Sequence changes in a nanobody designed against a DUF7455 protein

The target was a DUF7455 domain-containing protein from Dactylosporangium.

Target sequence: MTPMLISRPAVESVPELVGERCDSCGAAAKAVVTFGDAGDLAFCGHHAKKFGDRISATADKVIVEQGFDWR

Starting nanobody (VHH), numbered sequentially: QVQLQESGGGLVQAGGSLRLSCAASGYIDDILAMGWYRQAPGKEREFVAAILIFGRTNYADSVKGRFTISRDNAKNTVYLQMNSLKPEDTAVYYCAALVAGRGNSYYWGQGTQVTVSS

Predicted complex (target, then binder):
């Protein structure tokens, strides 16, 4: 049976993002977003929300800290 | 839409170097990443390197330490510096842009041939 694995980014929650810094501003990251082969971008809470629509349109995977609404 | 123009390909002896360029034009504000793929005859297109909008880079294992991707933001141009070239690096190299938006997220250049002779 083929699941619906390609329609939007897979979202995974983790207890804590360790060692990740926002690529835009350098603050502690709340989300790490994977764009296929191109690699990852890490975002603090502010920039994760600012880029939310672009992330939803483009990303393969989002890893977020538990309790953070990245959109 | 985004247009990509590659240049810098050619014939080079093993151990040599080439520098590829890819200039982006058109609606470039939504580009999230630019990079390079390559395709050798009879093989699937494979990832080589990418640079994301804030400067983070990613490389295929087969080229790490030999290839360096960089970006000139003023020119919206990415470069692939290819050192210590091997015959197995022979391929058509395609520039790619990952663009945020609906539908097709990738734009591709026409490709530039790199041939490494032994």
């Amino acid at each position: 049976m083929t699941p619906m694995l390609i329609s939007r980014p897979a979202v995974e929650s983790v207890p804590e993002l360790v060692g990740e810094r926002c690529d835009s501003c350098g603050a502690a990251a709340k989300a790490v977003v994977t764009f296929g082969d191109a690699g990852d971008l890490a975002f603090c809470g502010h920039h994760a929300k600012k880029f939310g629509d672009r992330i939803s349109a483009t990303a393969d995977k989002v890893i977020v800290e538990q309790g953070f609404d990245w959109r | 839409q985004v247009q990509l123009q590659e240049s810098g390909g050619g014939l080079v002896q093993a151990g040599g170097s080439l520098r590829l360029s890819c200039a982006a034009s058109g609606y470039i504000d939504d580009i999230l990443a630019m990079g390079w793929y390559r395709q050798a005859p009879g093989k699937e297109r494979e990832f080589v390197a990418a640079i994301l909008i804030f400067g983070r880079t990613n490389y295929a294992d087969s080229v790490k330490g030999r290839f360096t991707i960089s970006r000139d933001n003023a020119k919206n141009t990415v470069y692939l510096q290819m050192n210590s070239l091997k015959p197995e690096d022979t391929a058509v190299y395609y520039c790619a842009a990952l663009v945020a938006g609906r539908g097709n997220s990738y734009y591709w250049g026409q490709g530039t041939q790199v041939t490494v002779s032994s």

All structures and binding effects described here came from computational prediction, not laboratory measurement.

Design 1 introduced F54V and L98P into the nanobody. F54 in CDR2 had rested against target D23, S24 and F51, and L98 in CDR3 against target F35 and T58. The computed result was weaker binding. No reliable complex emerged, although both changes plausibly removed hydrophobic contact, and proline may also have distorted the backbone.

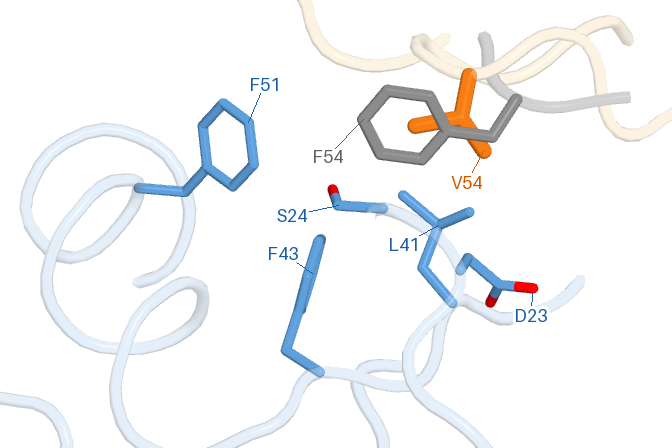
F54V near target D23, S24 and F51, with the old side chain in gray, the new one in orange and target residues in blue. The close-ups each come from a single predicted structure, whose polar contacts are dashed; the text counts only contacts that most of the models share.

Design 2 combined A50F with L98Y. A50 in CDR2 had touched target A38, while L98 had met target F35 and T58. The pair amounted to a large downgrade in predicted binding. The nanobody could not be placed with confidence, perhaps because the aromatic rings needed more room than these sites offered.

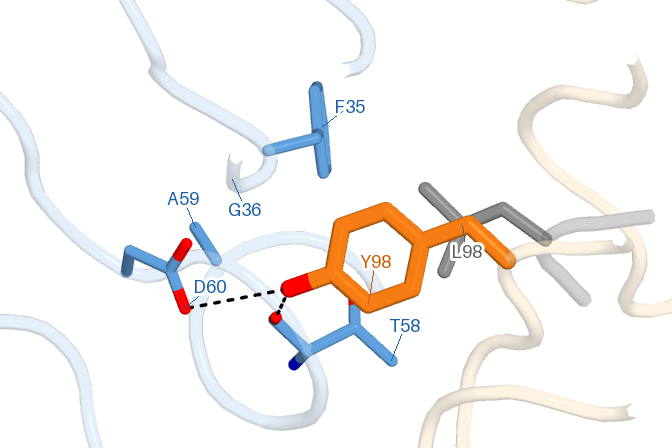
L98Y with target F35, G36 and T58.

Design 3 carried N58P and S105N. N58 in CDR2 had hydrogen-bonded to the backbone of target D37, whereas S105 in CDR3 had no consistent partner. The predicted effect on binding was unfavorable, and the binding geometry was uncertain. Proline lacks the hydrogen-bonding amide of asparagine, a possible cause that could not be separated from S105N.

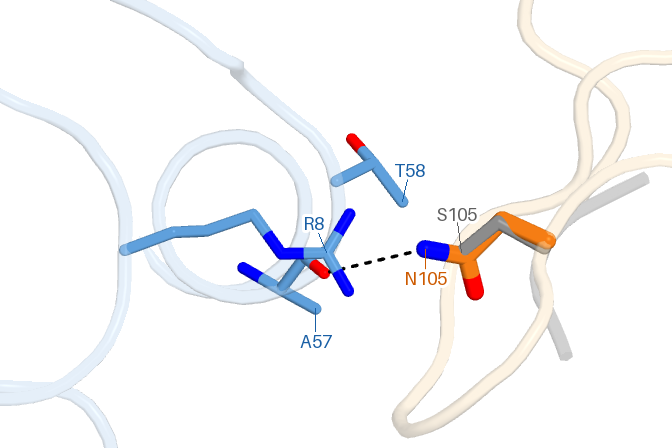
S105N with target R8, A57 and T58.

Design 4 introduced D29W and L52P. D29 in CDR1 had grazed target R54, and L52 in CDR2 had lain against target strand residues A38 and L41. Computation gave much weaker binding, with no dependable pose. Proline may have disturbed the fit of CDR2 along the strand, though the bulky tryptophan could also have contributed.

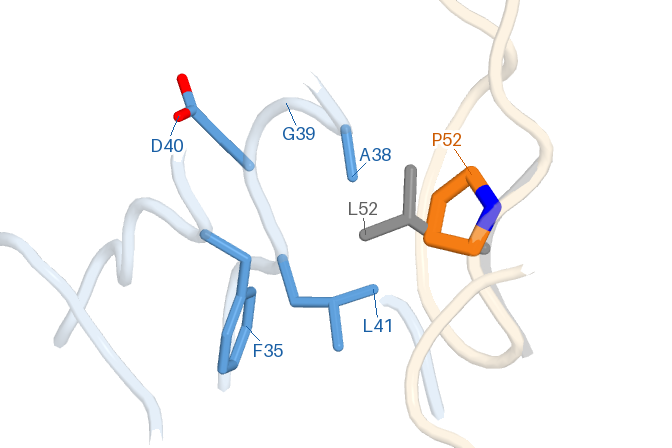
L52P overlaid on the earlier pose, with target F35, A38 and L41.

Design 5 paired A50V with L98A, altering the alanine beside target A38 and the leucine against target F35 and T58. This represented a large downgrade in modelled binding, and the interface was unresolved. Branched valine may have crowded one site while alanine left the other underfilled.

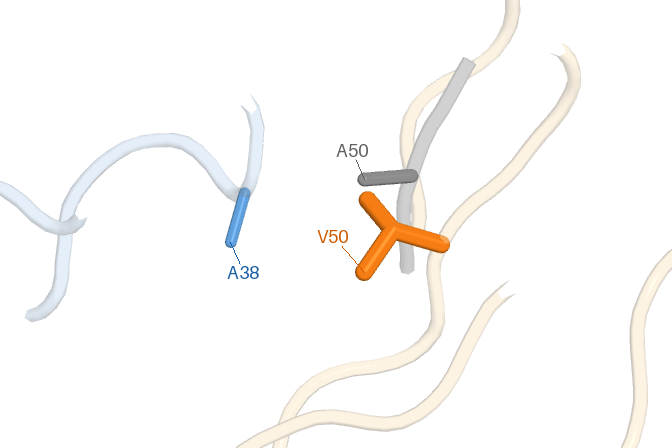
A50V beside target A38.

Design 6 made the CDR2 changes R56G and N58D. R56 had formed a salt bridge with target D23 and touched target D40, while N58 had bonded to the backbone of target D37. The prediction for binding was unfavorable. No trustworthy structure was obtained, but removing a positive charge and adding a negative one may have suited this acidic surface poorly. The starting sequence remained the working design.

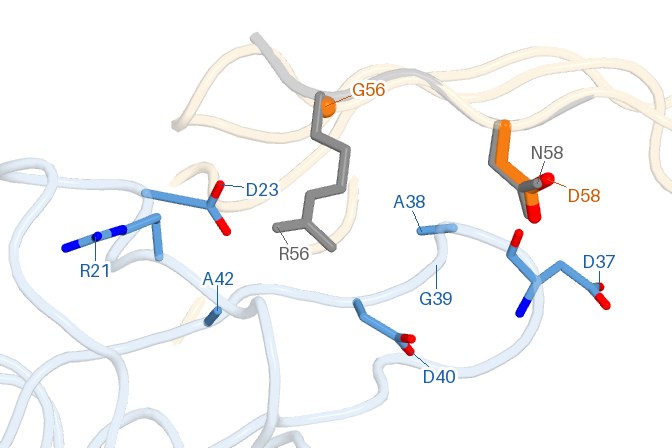
R56G and N58D overlaid on the earlier pose, with target D23, D37 and D40.

Design 7 combined D30E with L52F. D30 in CDR1 had formed a salt bridge with target R54, and L52 had contacted target A38 and L41. Tighter binding was computed, and this became the working design. E30 preserved the salt bridge, while F52 spread over target F35 and the stretch from A38 to L41. Nanobody F54 also reached target L41, although L32 lost contact with target T58, as did R56 with target D40. Broader coverage of the strand was a plausible explanation, but neither change was tested alone.

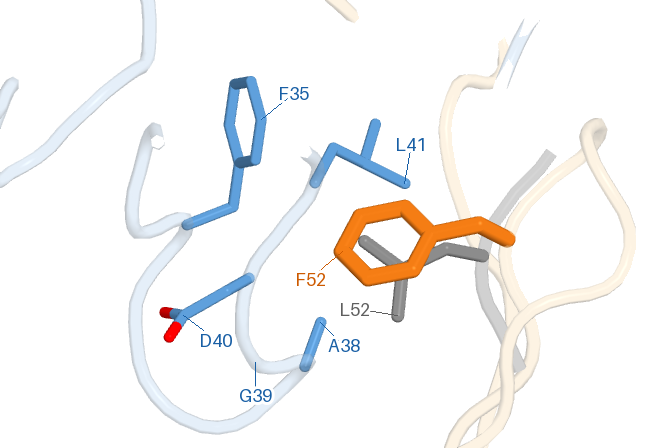
L52F with target F35, A38, G39, D40 and L41.

Design 8 carried F54M and L98S. F54 had contacted target D23, S24, L41, F43 and F51, and L98 had remained against target F35 and T58. The changes constituted a large downgrade in expected binding and yielded no reliable complex. Small, polar serine probably replaced leucine poorly against an aromatic surface; the contribution of methionine was unclear.

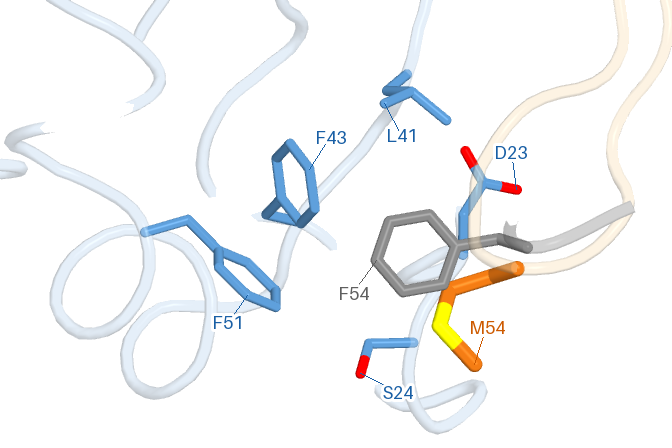
F54M with target D23, L41, F43 and F51.

Design 9 introduced L32W in CDR1 and R102G in CDR3. L32 had touched only target F35, and R102 had brushed target A57. The predicted effect was favorable, and both changes entered the working design. W32 contacted target strand residues F35, L41 and F43 and helix residues F51, R54, I55 and T58, with a hydrogen bond to that threonine. G102 stayed peripheral. The large indole appeared to fill a hydrophobic space between strands and helix, although a benefit from R102G could not be excluded.

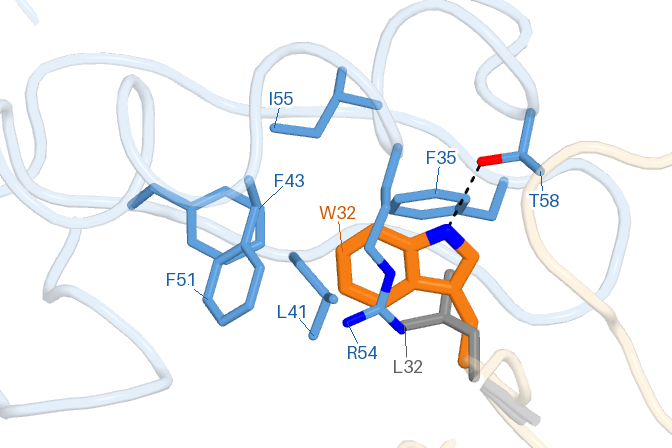
L32W among target F35, L41, F43, F51 and T58.

Design 10 paired W32L with R56H. W32 had spanned the target strands and helix, while R56 had paired with target D23, bonded to the backbone of target D40 and touched target L41. Much weaker binding was computed, and the pose became uncertain. Leucine presumably could not fill the space vacated by the indole, and the shorter, mostly neutral histidine may have added to the loss.

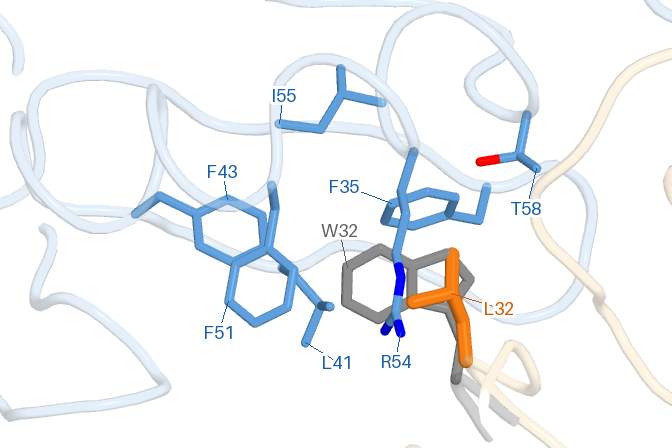
W32L with target F35, L41, F43 and F51.

Design 11 made the adjacent CDR2 changes I53M and F54H. I53 had scarcely reached target R54, whereas F54 had contacted target D23, S24, L41, F43 and F51. Together they were a downgrade in predicted binding. M53 met target D23 and L41, but H54 retained only target D23, and W32 lost target I55 and T58, including its hydrogen bond. The new methionine contacts apparently did not offset these losses.

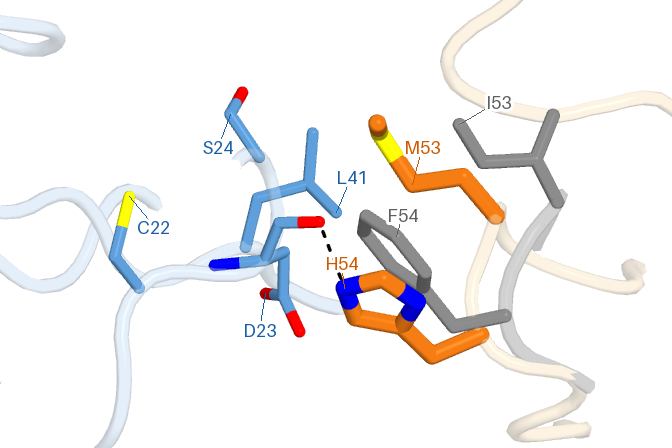
I53M and F54H with target D23, S24 and L41, the earlier nanobody overlaid on the new pose.

Design 12 carried D29N and A33L in CDR1, where D29 had lightly touched target R54 and A33 had grazed target A38. The modelled effect on binding was unfavorable. N29 remained marginal, L33 contacted target F35 and A38, and nanobody F47 and N58 also engaged target A38. However, contact was lost between W32 and target I55, framework Y37 and target D37, and F52 and target D40. This mixed exchange did not clearly explain the result.

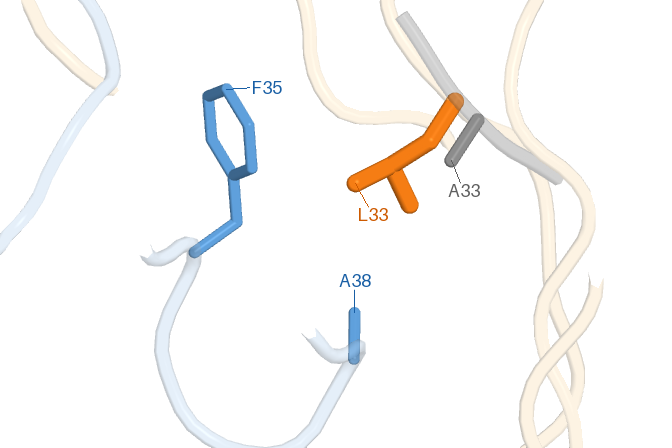
A33L with target F35 and A38.

Design 13 combined A33F with F54H. A33 had made only glancing contact with target A38, and F54 had lain against target D23, S24, L41, F43 and F51. Computation indicated tighter binding, and both changes joined the working design. In a shifted pose, F33 covered target F35 and A38, and H54 hydrogen-bonded to the backbone of target D23. Framework F47 reached target A38, N58 bonded to that residue's backbone, and the V99 backbone bonded to target R54, while W32 lost target I55 and T58. Since F54H had also appeared in design 11, the gain probably depended on F33 or on the combination.

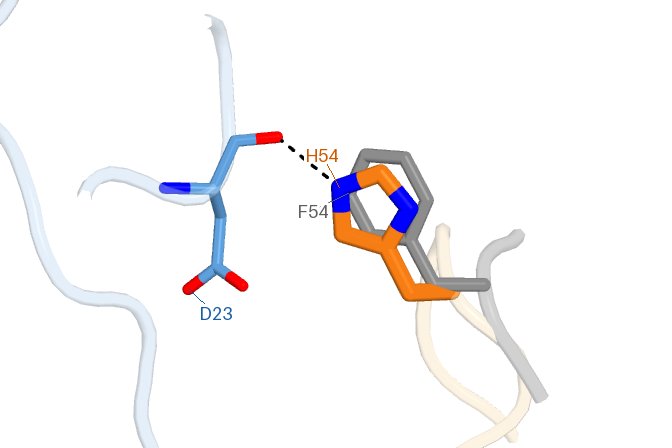
F54H beside target D23, the earlier nanobody overlaid on the new pose.

Design 14 introduced A50L and A100I. A50 had sat against target A38, while A100 in CDR3 had touched target F51 and bonded through its backbone to target R54. The pair was a large downgrade in computed binding, leaving no well-defined complex. As with phenylalanine and valine, leucine at position 50 may have been too large, and I100 could have caused crowding of its own.

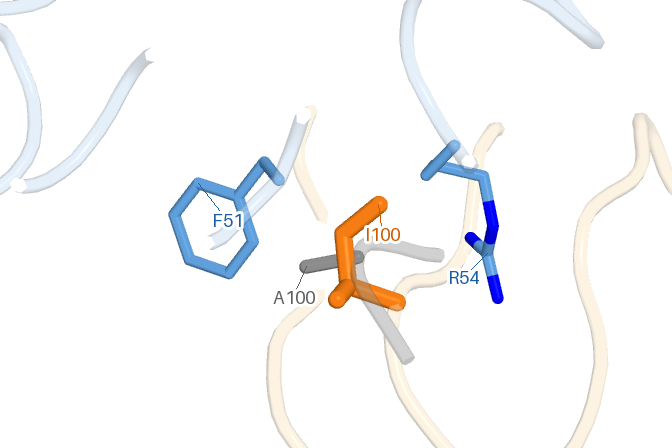
A100I with target F51 and R54.

Design 15 paired W32I with H54F. W32 had contacted target F35, L41, F43, F51 and R54, and H54 had bonded to the backbone of target D23. The prediction was strongly unfavorable. I32 reached only target F35, A50 lost target A38, and the V99 and A100 backbones lost their bonds to target R54. F54 regained target S24, F43 and F51, and E30 paired with target R54, without making up the deficit. Together with design 10, this suggested that position 32 needed the bulk of tryptophan.

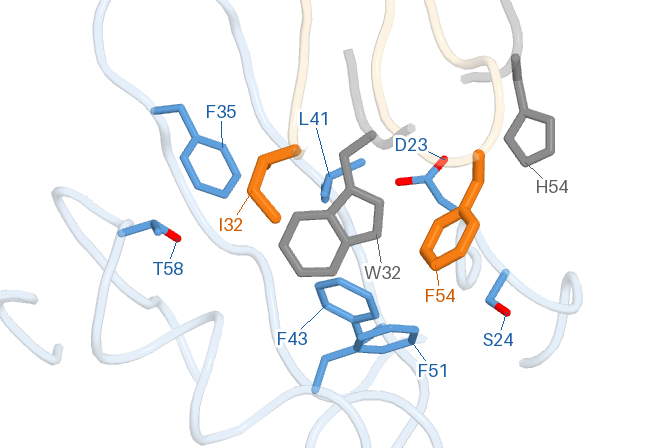
W32I and H54F with target D23, F35, F43 and F51.

Design 16 carried F33L and F52L. F33 had covered target F35 and A38, and F52 had lain along target A38, G39 and L41. Computed binding was essentially unaltered, and the working design was retained. L33 kept the same partners, while L52 contacted target G39, D40 and L41, suggesting that leucine supplied enough hydrophobic surface in this background.

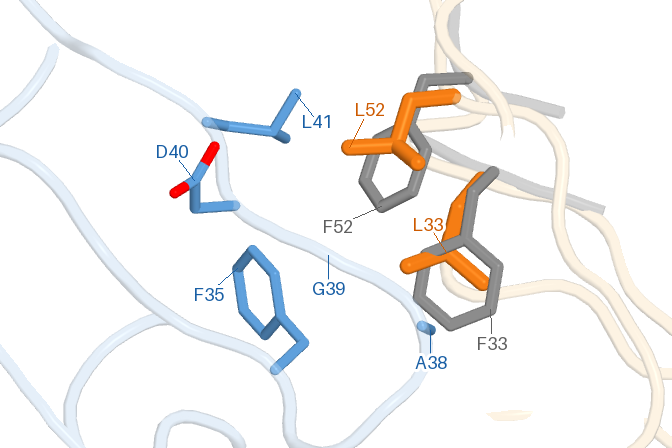
F33L and F52L with target F35, A38, G39 and L41.

Design 17 combined I53M with S105A. I53 had skimmed target D23 and L41, while S105 had touched and hydrogen-bonded to target R54. The changes were an upgrade in predicted binding and were carried forward. M53 settled against target D23, A105 stayed against target R54, and the G103 backbone gained a hydrogen bond to that arginine. Flexible methionine may have fitted the target loop better, or alanine may have let the arginine engage the CDR3 backbone; the effects were not separated.

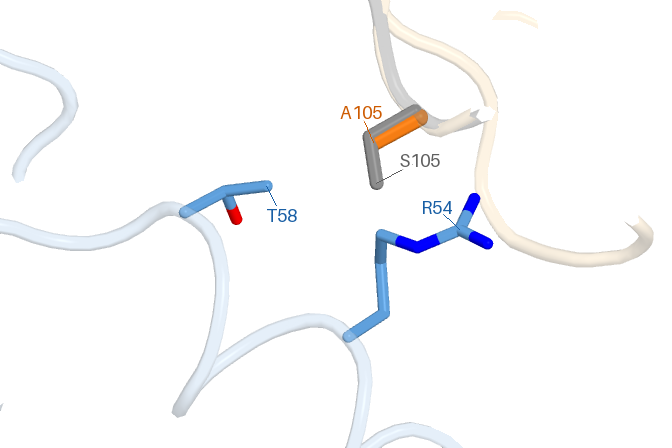
S105A with target R54 and T58.

Design 18 introduced A50G and G101D. A50 had contacted target A38, and G101 in CDR3 had just reached target R54. The modelled effect was strongly unfavorable. G50 made no persistent contact, D101 only brushed target F51 and R54, and F33 lost target F35. New contacts from F52 and R56 to target D40 did not compensate. The alanine methyl group may have helped seat the nanobody, and replacing glycine at 101 may have strained CDR3.

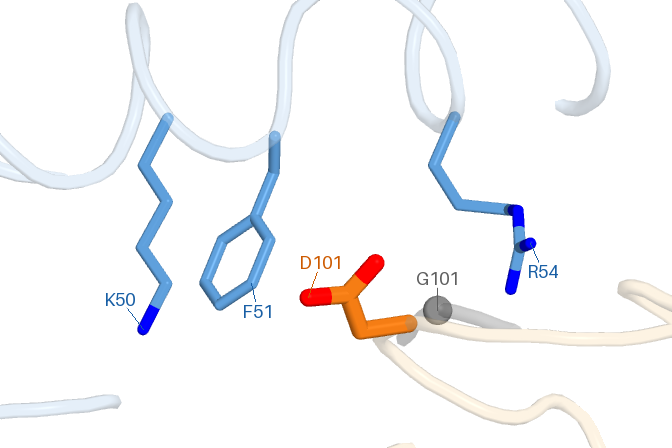
G101D with target K50, F51 and R54.

Design 19 paired R56I with G103I. R56 had formed a salt bridge with target D23 and bonded to the backbone of target D40, while the G103 backbone had bonded to target R54. Binding was computed to be about the same, and the changes were not adopted. I56 had no stable partner, and I103 only grazed target R54. F52 gained target F35 and D40, and M53 moved from target D23 to L41, so added packing may have balanced the lost polar interactions.

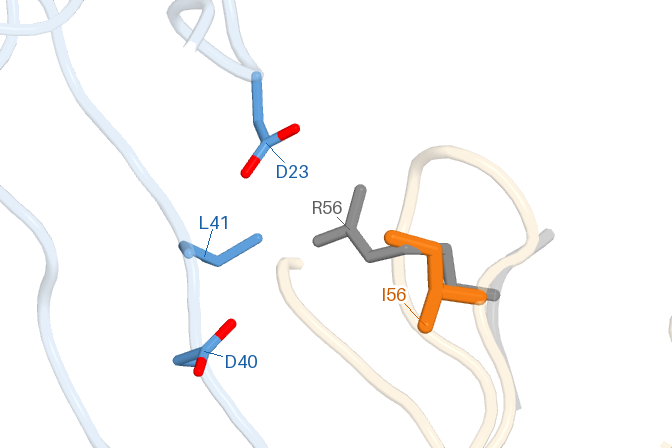
R56I with target D23, D40 and L41.

The best overall was design 17, which carried D30E, L32W, A33F, L52F, I53M, F54H, R102G and S105A and was predicted to bind far better than the starting nanobody.

Final sequence: QVQLQESGGGLVQAGGSLRLSCAASGYIDEIWFMGWYRQAPGKEREFVAAIFMHGRTNYADSVKGRFTISRDNAKNTVYLQMNSLKPEDTAVYYCAALVAGGGNAYYWGQGTQVTVSS

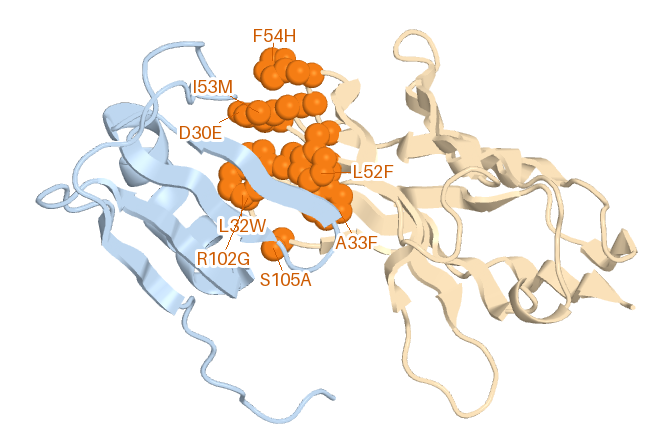
The final complex, with the target in pale blue, the nanobody in pale orange and side chains differing from the start as orange spheres.

Although changes were always made in pairs, the predictions collectively favored a hydrophobic center. Nanobody W32 lay against target F35, L41, F43 and F51, supported by L98 against target F35 and T58. Phenylalanines at nanobody positions 33 and 52 covered the target strand around A38, with leucines comparable in a later background. Position 50 favored alanine, as every design with a larger or smaller residue there fared much worse.

Around this center, the predictions favored hydrogen-bonding side chains, with H54 (when accompanied by F33) and N58 reaching the target backbone at D23 and A38, and flexible M53 beside target D23. Small CDR3 residues at 100, 102, 103 and 105 lined the target helix, where the nanobody backbone bonded to target R54. The salt bridge from R56 to target D23 appeared replaceable. The predictions argued against shrinking W32, replacing A50 or L98, and introducing proline at contact positions, and more tentatively against aspartate at nanobody positions 58 or 101.